# Fitting an antibody to ribosomal protein bL17

The surface covered by this antibody Fv spanned several strands, neighbouring helices and the C-terminal tail of its target, the bacterial large ribosomal subunit protein bL17. It mixed small hydrophobic patches with many charged side chains.

Target sequence: MRHRNSGRRFDMDSTQRKAMFRNLVTSLVLHGSIRTTEERAKELRKVADRLVTIGKSAPSIEGLEGEALAKAKALRVNAIRRARQVLMDGEAVNVLFREVAPRLQTRAGGYTRVIKAGLRPGDSARMAVIQLVEAVEG

Starting binder: VH: QVQLVQSGAEVKKPGASVKVSCKASGYYSKKGPIHWVRQAPGQRPEWMGWIIVYDGDTKYSQKFQDRVNLTRDTSASTVFMELINLRFEDTAIYYCIRGPYGDPWGQGTLVTVSS VL: EIVLTQSPLSLPVTLGQPASISCRSSQDLVDDDGDSWLNWFQQRPGQSPRRLIYKASNRDSGVPDRFSGSGSGTDFTLRISRVEAEDIGVYYCMQHFELSLTFGQGTRLEIK

This is the structural model for those sequences.
Amino acid sequence: MRHRNSGRRFDMDSTQRKAMFRNLVTSLVLHGSIRTTEERAKELRKVADRLVTIGKSAPSIEGLEGEALAKAKALRVNAIRRARQVLMDGEAVNVLFREVAPRLQTRAGGYTRVIKAGLRPGDSARMAVIQLVEAVEG
Amino acid sequence: QVQLVQSGAEVKKPGASVKVSCKASGYYSKKGPIHWVRQAPGQRPEWMGWIIVYDGDTKYSQKFQDRVNLTRDTSASTVFMELINLRFEDTAIYYCIRGPYGDPWGQGTLVTVSS
Amino acid sequence: EIVLTQSPLSLPVTLGQPASISCRSSQDLVDDDGDSWLNWFQQRPGQSPRRLIYKASNRDSGVPDRFSGSGSGTDFTLRISRVEAEDIGVYYCMQHFELSLTFGQGTRLEIK
């Protein structure tokens, strides 16, 4: 028998867990709001907050010339590269930098909220909705 | 600006059904939870259920679960509330609401049940 | 089910005087972040409800500063520092601590 057999007994190894959260945060950015277990939603907040911070770090290039423009462009390329290490979908990257991050520029942190959504039938898992907030809460 | 636009007023007979539409604009309204409530004359708003637009997942109030159905058409950014087996007591203004913020509300759809 | 109880249900007020409306929740509405998930709405005659206050104390955009919200957990208050004629209507508290929304009975504000 070839090795790696015991990995099948652990449905959520660290690689699988990382891939799951990448899928969840990609869906959150694309949809603005997703439903998952309360436990996953709370953990996803950490991933999403880091990602929004990356998006907000990309400087505007409006009105810049010469060395300032070149520096700003390099910072934006770096931010996009960092975001692509997490987001699996090019559309999600576009949404992050063109829509989500600009709308949250005036907010210092806490870019998501988690709302209880009752119990899942069958296993009674506690469910929640996690949502990207707007700059003005409401 | 987020905007929720509902279909027009309806007059129905007891035992009929009604289907009210709610078209959403804006980032969250197209994808996240949309609530439905109704408000009978002189009464508080009463929650009927919600639908998550992007996957169609729903939850209903126990009072309405046997008579209400929430659906969506993602290509049209529209959700629908259907209420069957109408009674006189179902006369109310029906609202869709962006979740989870509770704002904005649609403009309301008056449904009148009369013989 | 989370029950919200408002008092008073009818509130006649003299123009220019303060008004206070109470809302009590059957359950604690404070989340893990310390936010209380209670909104206040104003419904003028013939209109849909308009949100005034979110998260118990935050005034919504375009809401006059004479409106304020206070309280946490289970006990909440909406205060109008100086009632104006345009304030006539019904005021509701609403919880969204859970996705299944519930509303208070409403407080009808009248000018005497």
């Amino acid at each position: 028998m070839r090795h790696r057999n015991s990995g099948r007994r652990f449905d959520m190894d660290s690689t699988q867990r990382k891939a799951m959260f990448r899928n969840l945060v990609t869906s959150l950015v694309l949809h603005g709001s997703i439903r998952t277990t309360e436990e996953r939603a709370k953990e996803l907040r950490k991933v999403a907050d880091r990602l929004v911070t990356i998006g907000k770090s990309a400087p505007s290039i409006e009105g810049l010339e010469g060395e300032a423009l070149a520096k700003a462009k390099a910072l934006r390329v770096n931010a996009i590269r960092r975001a692509r290490q997490v987001l699996m979908d090019g559309e999600a990257v576009n949404v992050l930098f063109r829509e989500v991050a600009p709308r949250l520029q005036t907010r210092a942190g806490g870019y998501t909220r988690v709302i209880k959504a009752g119990l899942r039938p069958g296993d009674s898992a506690r469910m929640a909705v996690i949502q990207l907030v707007e700059a003005v809460e409401g | 600006q987020v905007q929720l636009v509902q279909s027009g007023a309806e007059v129905k007979k007891p035992g009929a059904s009604v289907k009210v539409s709610c078209k959403a604009s804006g980032y969250y309204s197209k994808k996240g939870p949309i609530h439905w409530v109704r408000q009978a004359p002189g009464q508080r708003p009463e929650w009927m259920g919600w639908i998550i637009v992007y996957d169609g997942d729903t939850k209903y109030s126990q009072k309405f679960q046997d008579r209400v159905n929430l659906t969506r058409d993602t290509s049209a950014s529209t959700v629908f509330m259907e209420l069957i087996n109408l009674r006189f007591e179902d006369t109310a203004i029906y609202y869709c609401i962006r979740g989870p913020y509770g704002d904005p509300w649609g403009q309301g759809t008056l449904v009148t049940v009369s013989s | 089910e989370i029950v919200l109880t408002q008092s008073p249900l009818s509130l006649p007020v003299t123009l220019g005087q303060p008004a206070s409306i109470s809302c009590r929740s059957s359950q604690d509405l404070v989340d893990d972040d310390g936010d209380s998930w209670l909104n206040w709405f104003q419904q003028r005659p013939g209109q849909s409800p308009r949100r005034l206050i979110y998260k118990a104390s935050n005034r919504d955009s375009g809401v006059p500063d004479r409106f304020s919200g206070s309280g946490s957990g289970t006990d909440f208050t909406l205060r109008i520092s100086r009632v104006e004629a345009e304030d006539i209507g019904v005021y509701y508290c609403m919880q969204h601590f859970e996705l299944s929304l519930t509303f208070g009975q409403g407080t009808r504000l009248e000018i005497k």

Every structure and outcome here came from computation, and none from measurement. Binder residues carry HC (heavy chain) or LC (light chain), and all others belong to the target. Numbering runs sequentially along each chain rather than following an antibody scheme.

## 1. HC D57Y

HC Asp57, in CDR-H2, formed a salt bridge with target Arg35. Changing it to tyrosine tightened the predicted hold on the target, and the substitution was kept.

The ring lay against Arg35 while HC Asp55 took over the salt bridge, although HC Trp50 lost touch with that arginine. Giving Arg35 both a ring and an acid at these positions probably helped.

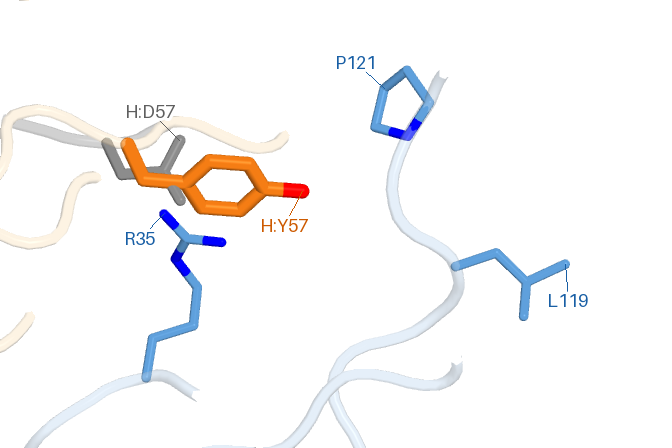
HC D57Y, with the old side chain gray, the new one orange, and target Arg35, Leu119 and Pro121 blue. Dashes in these pictures mark polar contacts in a single prediction; some don't hold up in repeat predictions, and the text doesn't count them.

## 2. HC Y28K

HC Tyr28, in CDR-H1, touched His31, Gly32 and Val95 and hydrogen-bonded to the Val29 backbone. With lysine there, predicted affinity fell, so tyrosine stayed.

The lysine paired with Glu99 and the binder shifted. One salt bridge apparently could not replace the ring's broader contact.

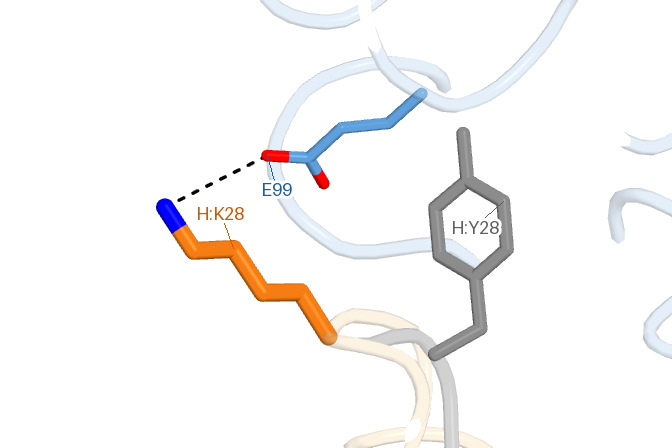
HC Y28K near target Glu99, with the old binder overlaid on the new pose.

## 3. HC I52L + HC Y101F + LC F97V

HC Ile52 in CDR-H2 contacted Arg35, HC Tyr101 in CDR-H3 contacted Gln131, and LC Phe97 in CDR-L3 grazed Arg113 and Ile115. The variant was predicted to outperform the running best and replaced it.

HC Leu52 stayed on Arg35, HC Phe101 met Arg113, Glu137 and Gly138, and LC Val97 remained peripheral. Better packing on the tail may have contributed, but no single substitution could be credited.

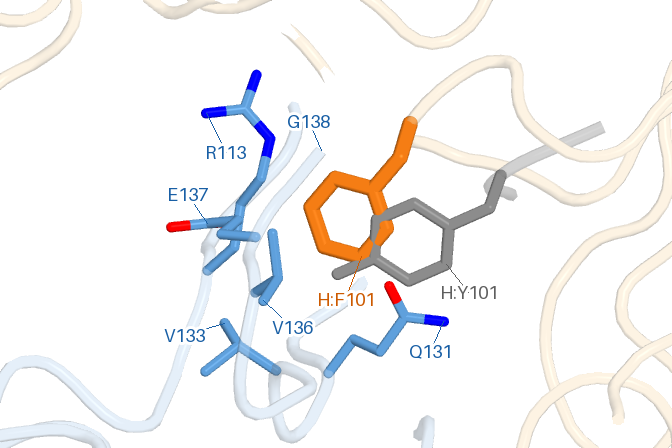
HC Y101F among target Arg113, Gln131, Glu137 and Gly138.

## 4. HC P33D + HC G99L

HC Pro33 in CDR-H1 brushed Gln131, while HC Gly99 in CDR-H3 had no consistent partner. Together the substitutions improved modelled binding, and both were carried forward.

HC Asp33 hydrogen-bonded to Ser33 and Gln131, and HC Leu99 just reached Gln131. The binder moved, adding a backbone hydrogen bond between HC Gly32 and target His31. The gain could have reflected these bonds or reshaped loops.

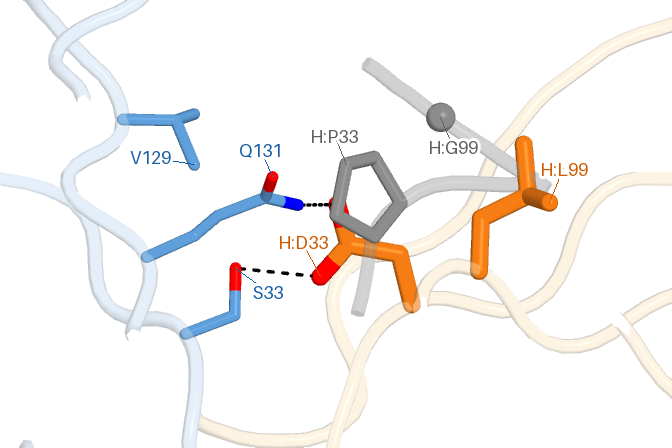
HC P33D + HC G99L beside target Ser33, Val129 and Gln131.

## 5. HC Y28E + HC D33S + HC Y57R

HC Tyr28 now rested on Glu99 and Arg103, HC Asp33 bonded to Ser33 and Gln131, and HC Tyr57 covered Arg35. In short, the prediction was far worse, and the set was dropped.

HC Glu28 paired with Arg103 but sat near Glu134, and HC Ser33 lost the hydrogen bonds. HC Arg57 lay against Arg35, which lost its bridge to HC Asp55. Repulsion between like charges plausibly contributed.

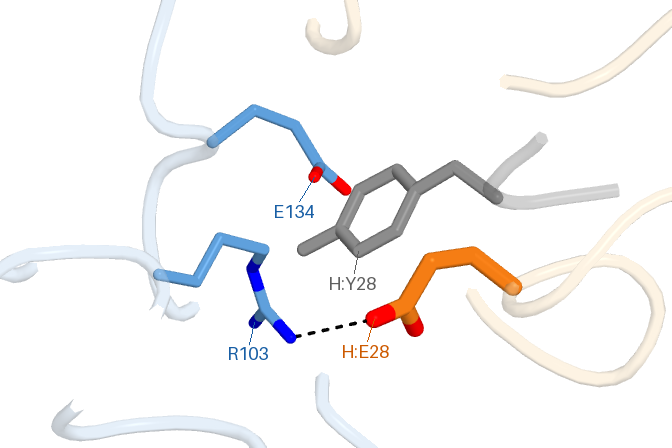
HC Y28E near target Arg103 and Glu134, with the old binder overlaid on the new pose.

## 6. HC F101V

HC Phe101 lay along Leu132, Val133 and Glu134, with a backbone hydrogen bond to Glu134. The valine variant had similar predicted affinity and was not adopted.

Valine only skimmed Glu134, which suggested that the ring's contacts were largely dispensable at this stage.

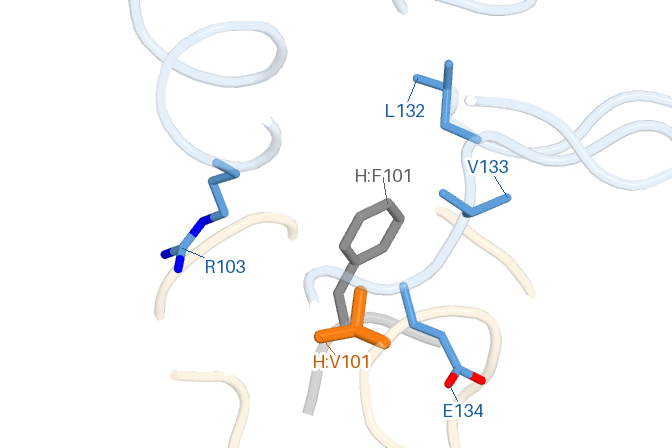
HC F101V beside target Arg103, Leu132, Val133 and Glu134.

## 7. HC D33V

HC Asp33 still hydrogen-bonded to target Ser33 and Gln131. The change to valine gave a tighter computed hold and became the running best.

Valine made only light contact with Val129 and Gln131, while HC Tyr27 gained a hydrogen bond to Glu99 and HC Trp50 moved from Val129 to Ala117. Stripping water from the aspartate's charge may have cost more than its hydrogen bonds repaid.

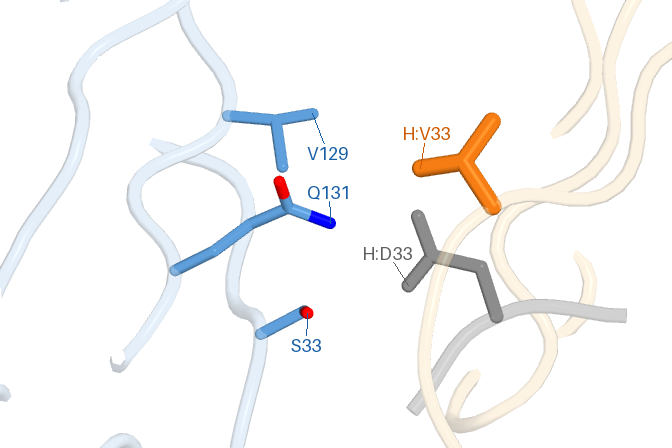
HC D33V facing target Ser33, Val129 and Gln131.

## 8. HC L52M + HC Y57E + HC F101Y

HC Leu52 spanned Ser33, Ile34 and Arg35, HC Tyr57 touched Arg35, and HC Phe101 met Gln131, Val133, Glu134 and Gly138. When the binder carried these substitutions, its expected affinity dropped, and none was kept.

HC Met52 lost Arg35, HC Glu57 formed a salt bridge with it, and HC Tyr101 hydrogen-bonded to the Gly32 and Leu132 backbones but packed only against Glu134. The new polar bonds seemingly did not offset the lost packing.

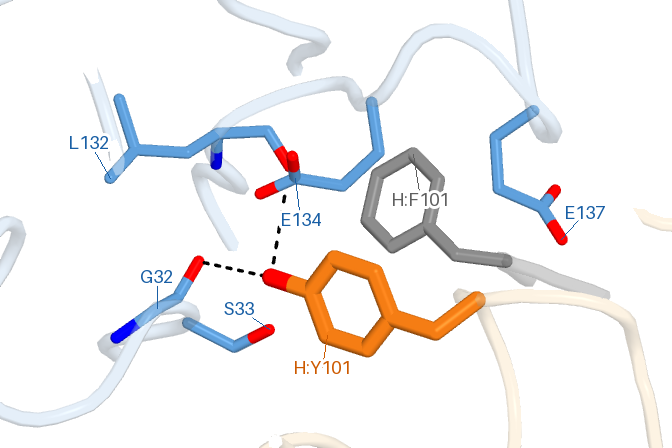
HC F101Y near target Gly32, Leu132 and Glu134, with the old binder overlaid on the new pose.

## 9. HC V33R + LC W37Y

HC Val33 sat lightly against Val129 and Gln131, and LC Trp37 in CDR-L1 contacted Arg113 and Gly138. The running best remained the better predicted binder and was retained.

HC Arg33 hydrogen-bonded to Gln131, LC Tyr37 kept only Arg113, and the pose changed. Either the bulky new charge or the smaller ring could have been responsible.

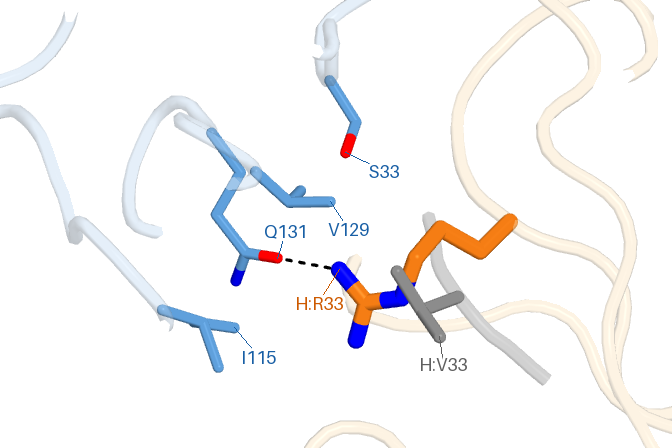
HC V33R among target Ser33, Ile115, Val129 and Gln131.

## 10. HC V33D + LC V97L

This step again replaced HC Val33 beside Val129 and Gln131, along with LC Val97, which brushed Arg113, Ile115 and Lys116. The pair weakened modelled binding and was discarded.

HC Asp33 regained its bonds to Ser33 and Gln131 in a shifted pose, while LC Leu97 made little contact. This agreed with step 7, though the LC substitution may have shared the cost.

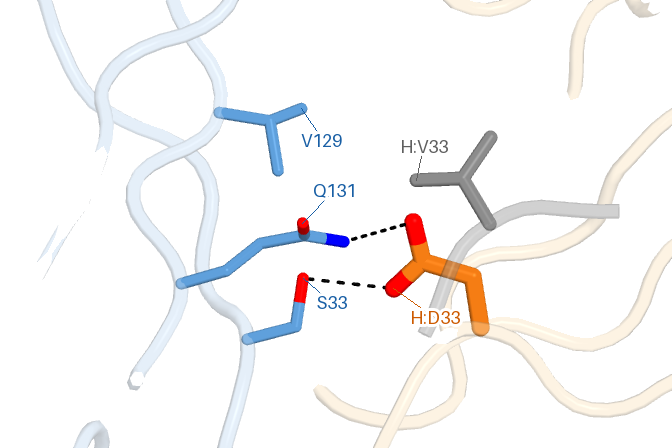
HC V33D beside target Ser33, Val129 and Gln131.

## 11. HC L52I

HC Leu52 lay across the target strand formed by Ser33, Ile34 and Arg35. In a word, the prediction for isoleucine was worse, so leucine stayed.

Isoleucine reached only Arg35. Because the two are isomers, shape probably mattered: branching nearer the backbone seemed to cover this strand less well.

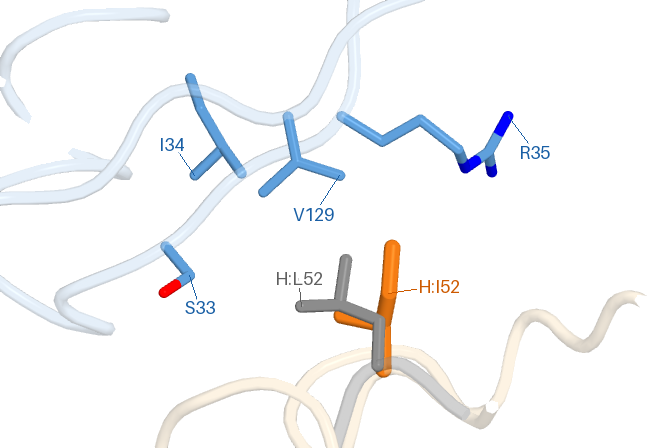
HC L52I against target Ser33, Ile34, Arg35 and Val129.

## 12. HC P100A + LC D33L

HC Pro100 in CDR-H3 grazed Arg113, Gln131 and Gly138, and LC Asp33 in CDR-L1 formed a salt bridge with Arg45. Computed affinity was about level with the running best, which stood.

HC Ala100 remained marginal, and LC Leu33 leaned on Arg45. LC Asp32 switched its salt bridge from Lys42 to Arg45, perhaps compensating for the missing acid.

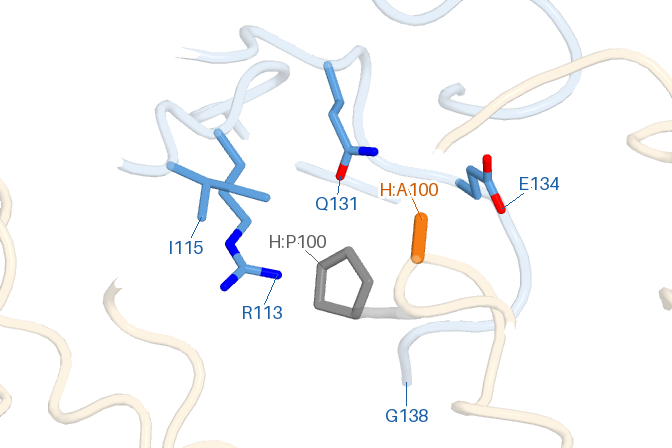
HC P100A near target Arg113, Gln131, Glu134 and Gly138.

## 13. HC L52N

HC Leu52, covering Ser33, Ile34 and Arg35, was changed to asparagine. The predicted hold became far looser, and leucine was retained.

Asparagine scarcely reached those residues, and HC Tyr54 lost Ile34. A polar group of similar size apparently could not substitute for hydrophobic packing on this strand.

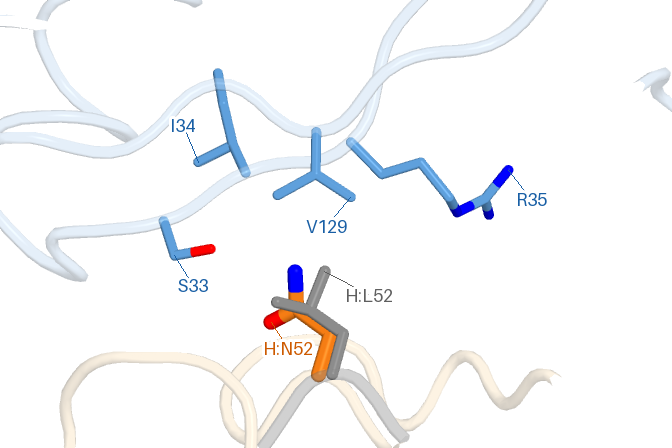
HC L52N against target Ser33, Ile34, Arg35 and Val129.

## 14. LC D60S

LC Asp60, in CDR-L2, had no stable contact with the target. With serine in its place, predicted affinity rose, and the substitution was kept.

Serine only brushed Glu137, but that glutamate gained a salt bridge with LC Arg51 and a backbone hydrogen bond with LC Ser61. Removing a nearby negative charge likely let the acidic tail settle.

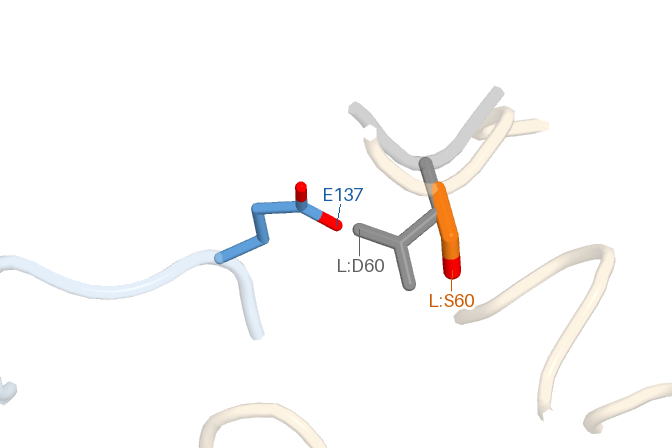
LC D60S beside target Glu137.

## 15. HC Y28F + HC Y57G + LC L99K

HC Tyr28 touched Glu134, and HC Tyr57 touched Arg35. LC Leu99, in CDR-L3, nestled among Ile115, Ala117 and Val129, its backbone hydrogen-bonded to that of Lys116. The running best was predicted to bind far better than this variant and stayed.

No reliable binding arrangement emerged, so new contacts could not explain the result. Placing lysine on a hydrophobic patch and removing the ring from Arg35 were both plausible causes.

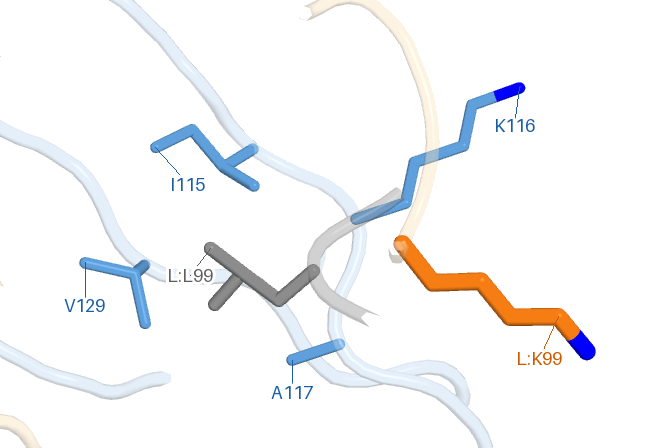
LC L99K with target Ile115, Lys116, Ala117 and Val129.

## 16. HC L52F + HC Y54F + HC F101Y

HC Leu52 covered Ser33 through Arg35, its CDR-H2 neighbour HC Tyr54 touched His31 and Ile34, and HC Phe101 met Gln131 and the tail. These substitutions made modelled binding much worse and were rejected.

HC Phe52 added Val129, but HC Phe54 lost Ile34 and HC Tyr101 lost Gln131 and Gly138. Hydrogen bonds to the Leu119 and Glu137 backbones also disappeared. Extra bulk may have disturbed the fit, although no cause was isolated.

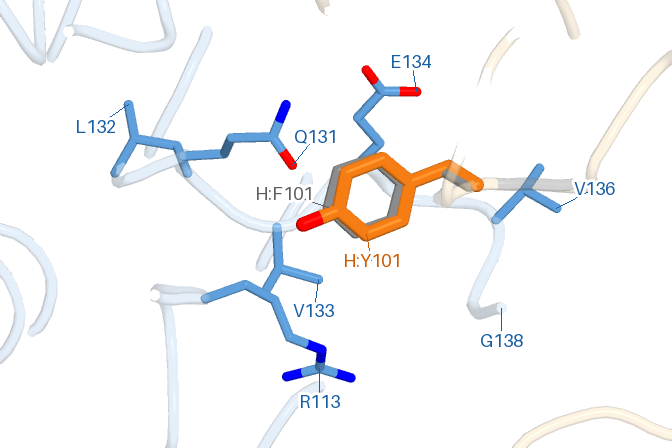
HC F101Y among target Gln131, Val133, Glu134 and Gly138.

## What the target favored

The overall best came from step 14. It carried HC P33V + HC I52L + HC D57Y + HC G99L + HC Y101F + LC D60S + LC F97V and was predicted to bind far better than the start, with a confidently modelled interface.

Final binder: VH: QVQLVQSGAEVKKPGASVKVSCKASGYYSKKGVIHWVRQAPGQRPEWMGWILVYDGYTKYSQKFQDRVNLTRDTSASTVFMELINLRFEDTAIYYCIRLPFGDPWGQGTLVTVSS VL: EIVLTQSPLSLPVTLGQPASISCRSSQDLVDDDGDSWLNWFQQRPGQSPRRLIYKASNRSSGVPDRFSGSGSGTDFTLRISRVEAEDIGVYYCMQHVELSLTFGQGTRLEIK

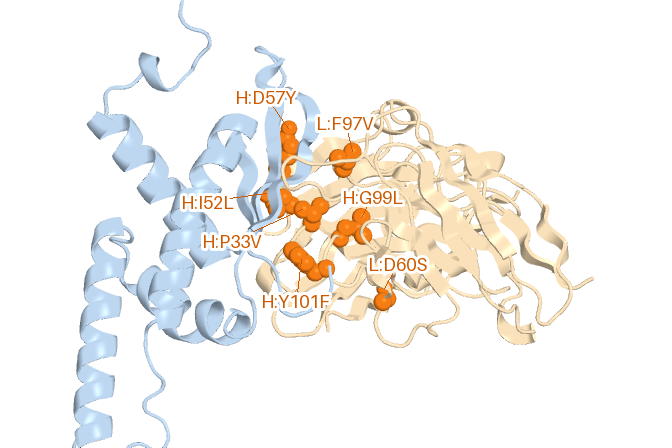
The final complex, with the target pale blue, the binder pale orange, and side chains that differ from the start as orange spheres.

Along target Ser33 to Arg35, the predictions favored leucine at HC 52 and tyrosine at HC 57, with HC Asp55 supplying the countercharge. They preferred a small hydrophobic valine to aspartate at HC 33, and tyrosine to lysine at HC 28. Near the acidic tail they favored neutral serine at LC 60, with LC Arg51 and HC Arg98 pairing with Glu137 and Glu134. HC Phe101 lined that tail, though valine had matched it earlier. LC Leu99 covered the hydrophobic patch around Ile115 but was never varied alone.

The predictions argued against isoleucine and especially asparagine at HC 52. Less certainly, since the evidence came from combined substitutions, they disfavored positive charge facing Arg35, lysine at LC 99 and tyrosine at HC 101. Overall, they tended to favor well-fitted packing over polar bonds gained at its expense.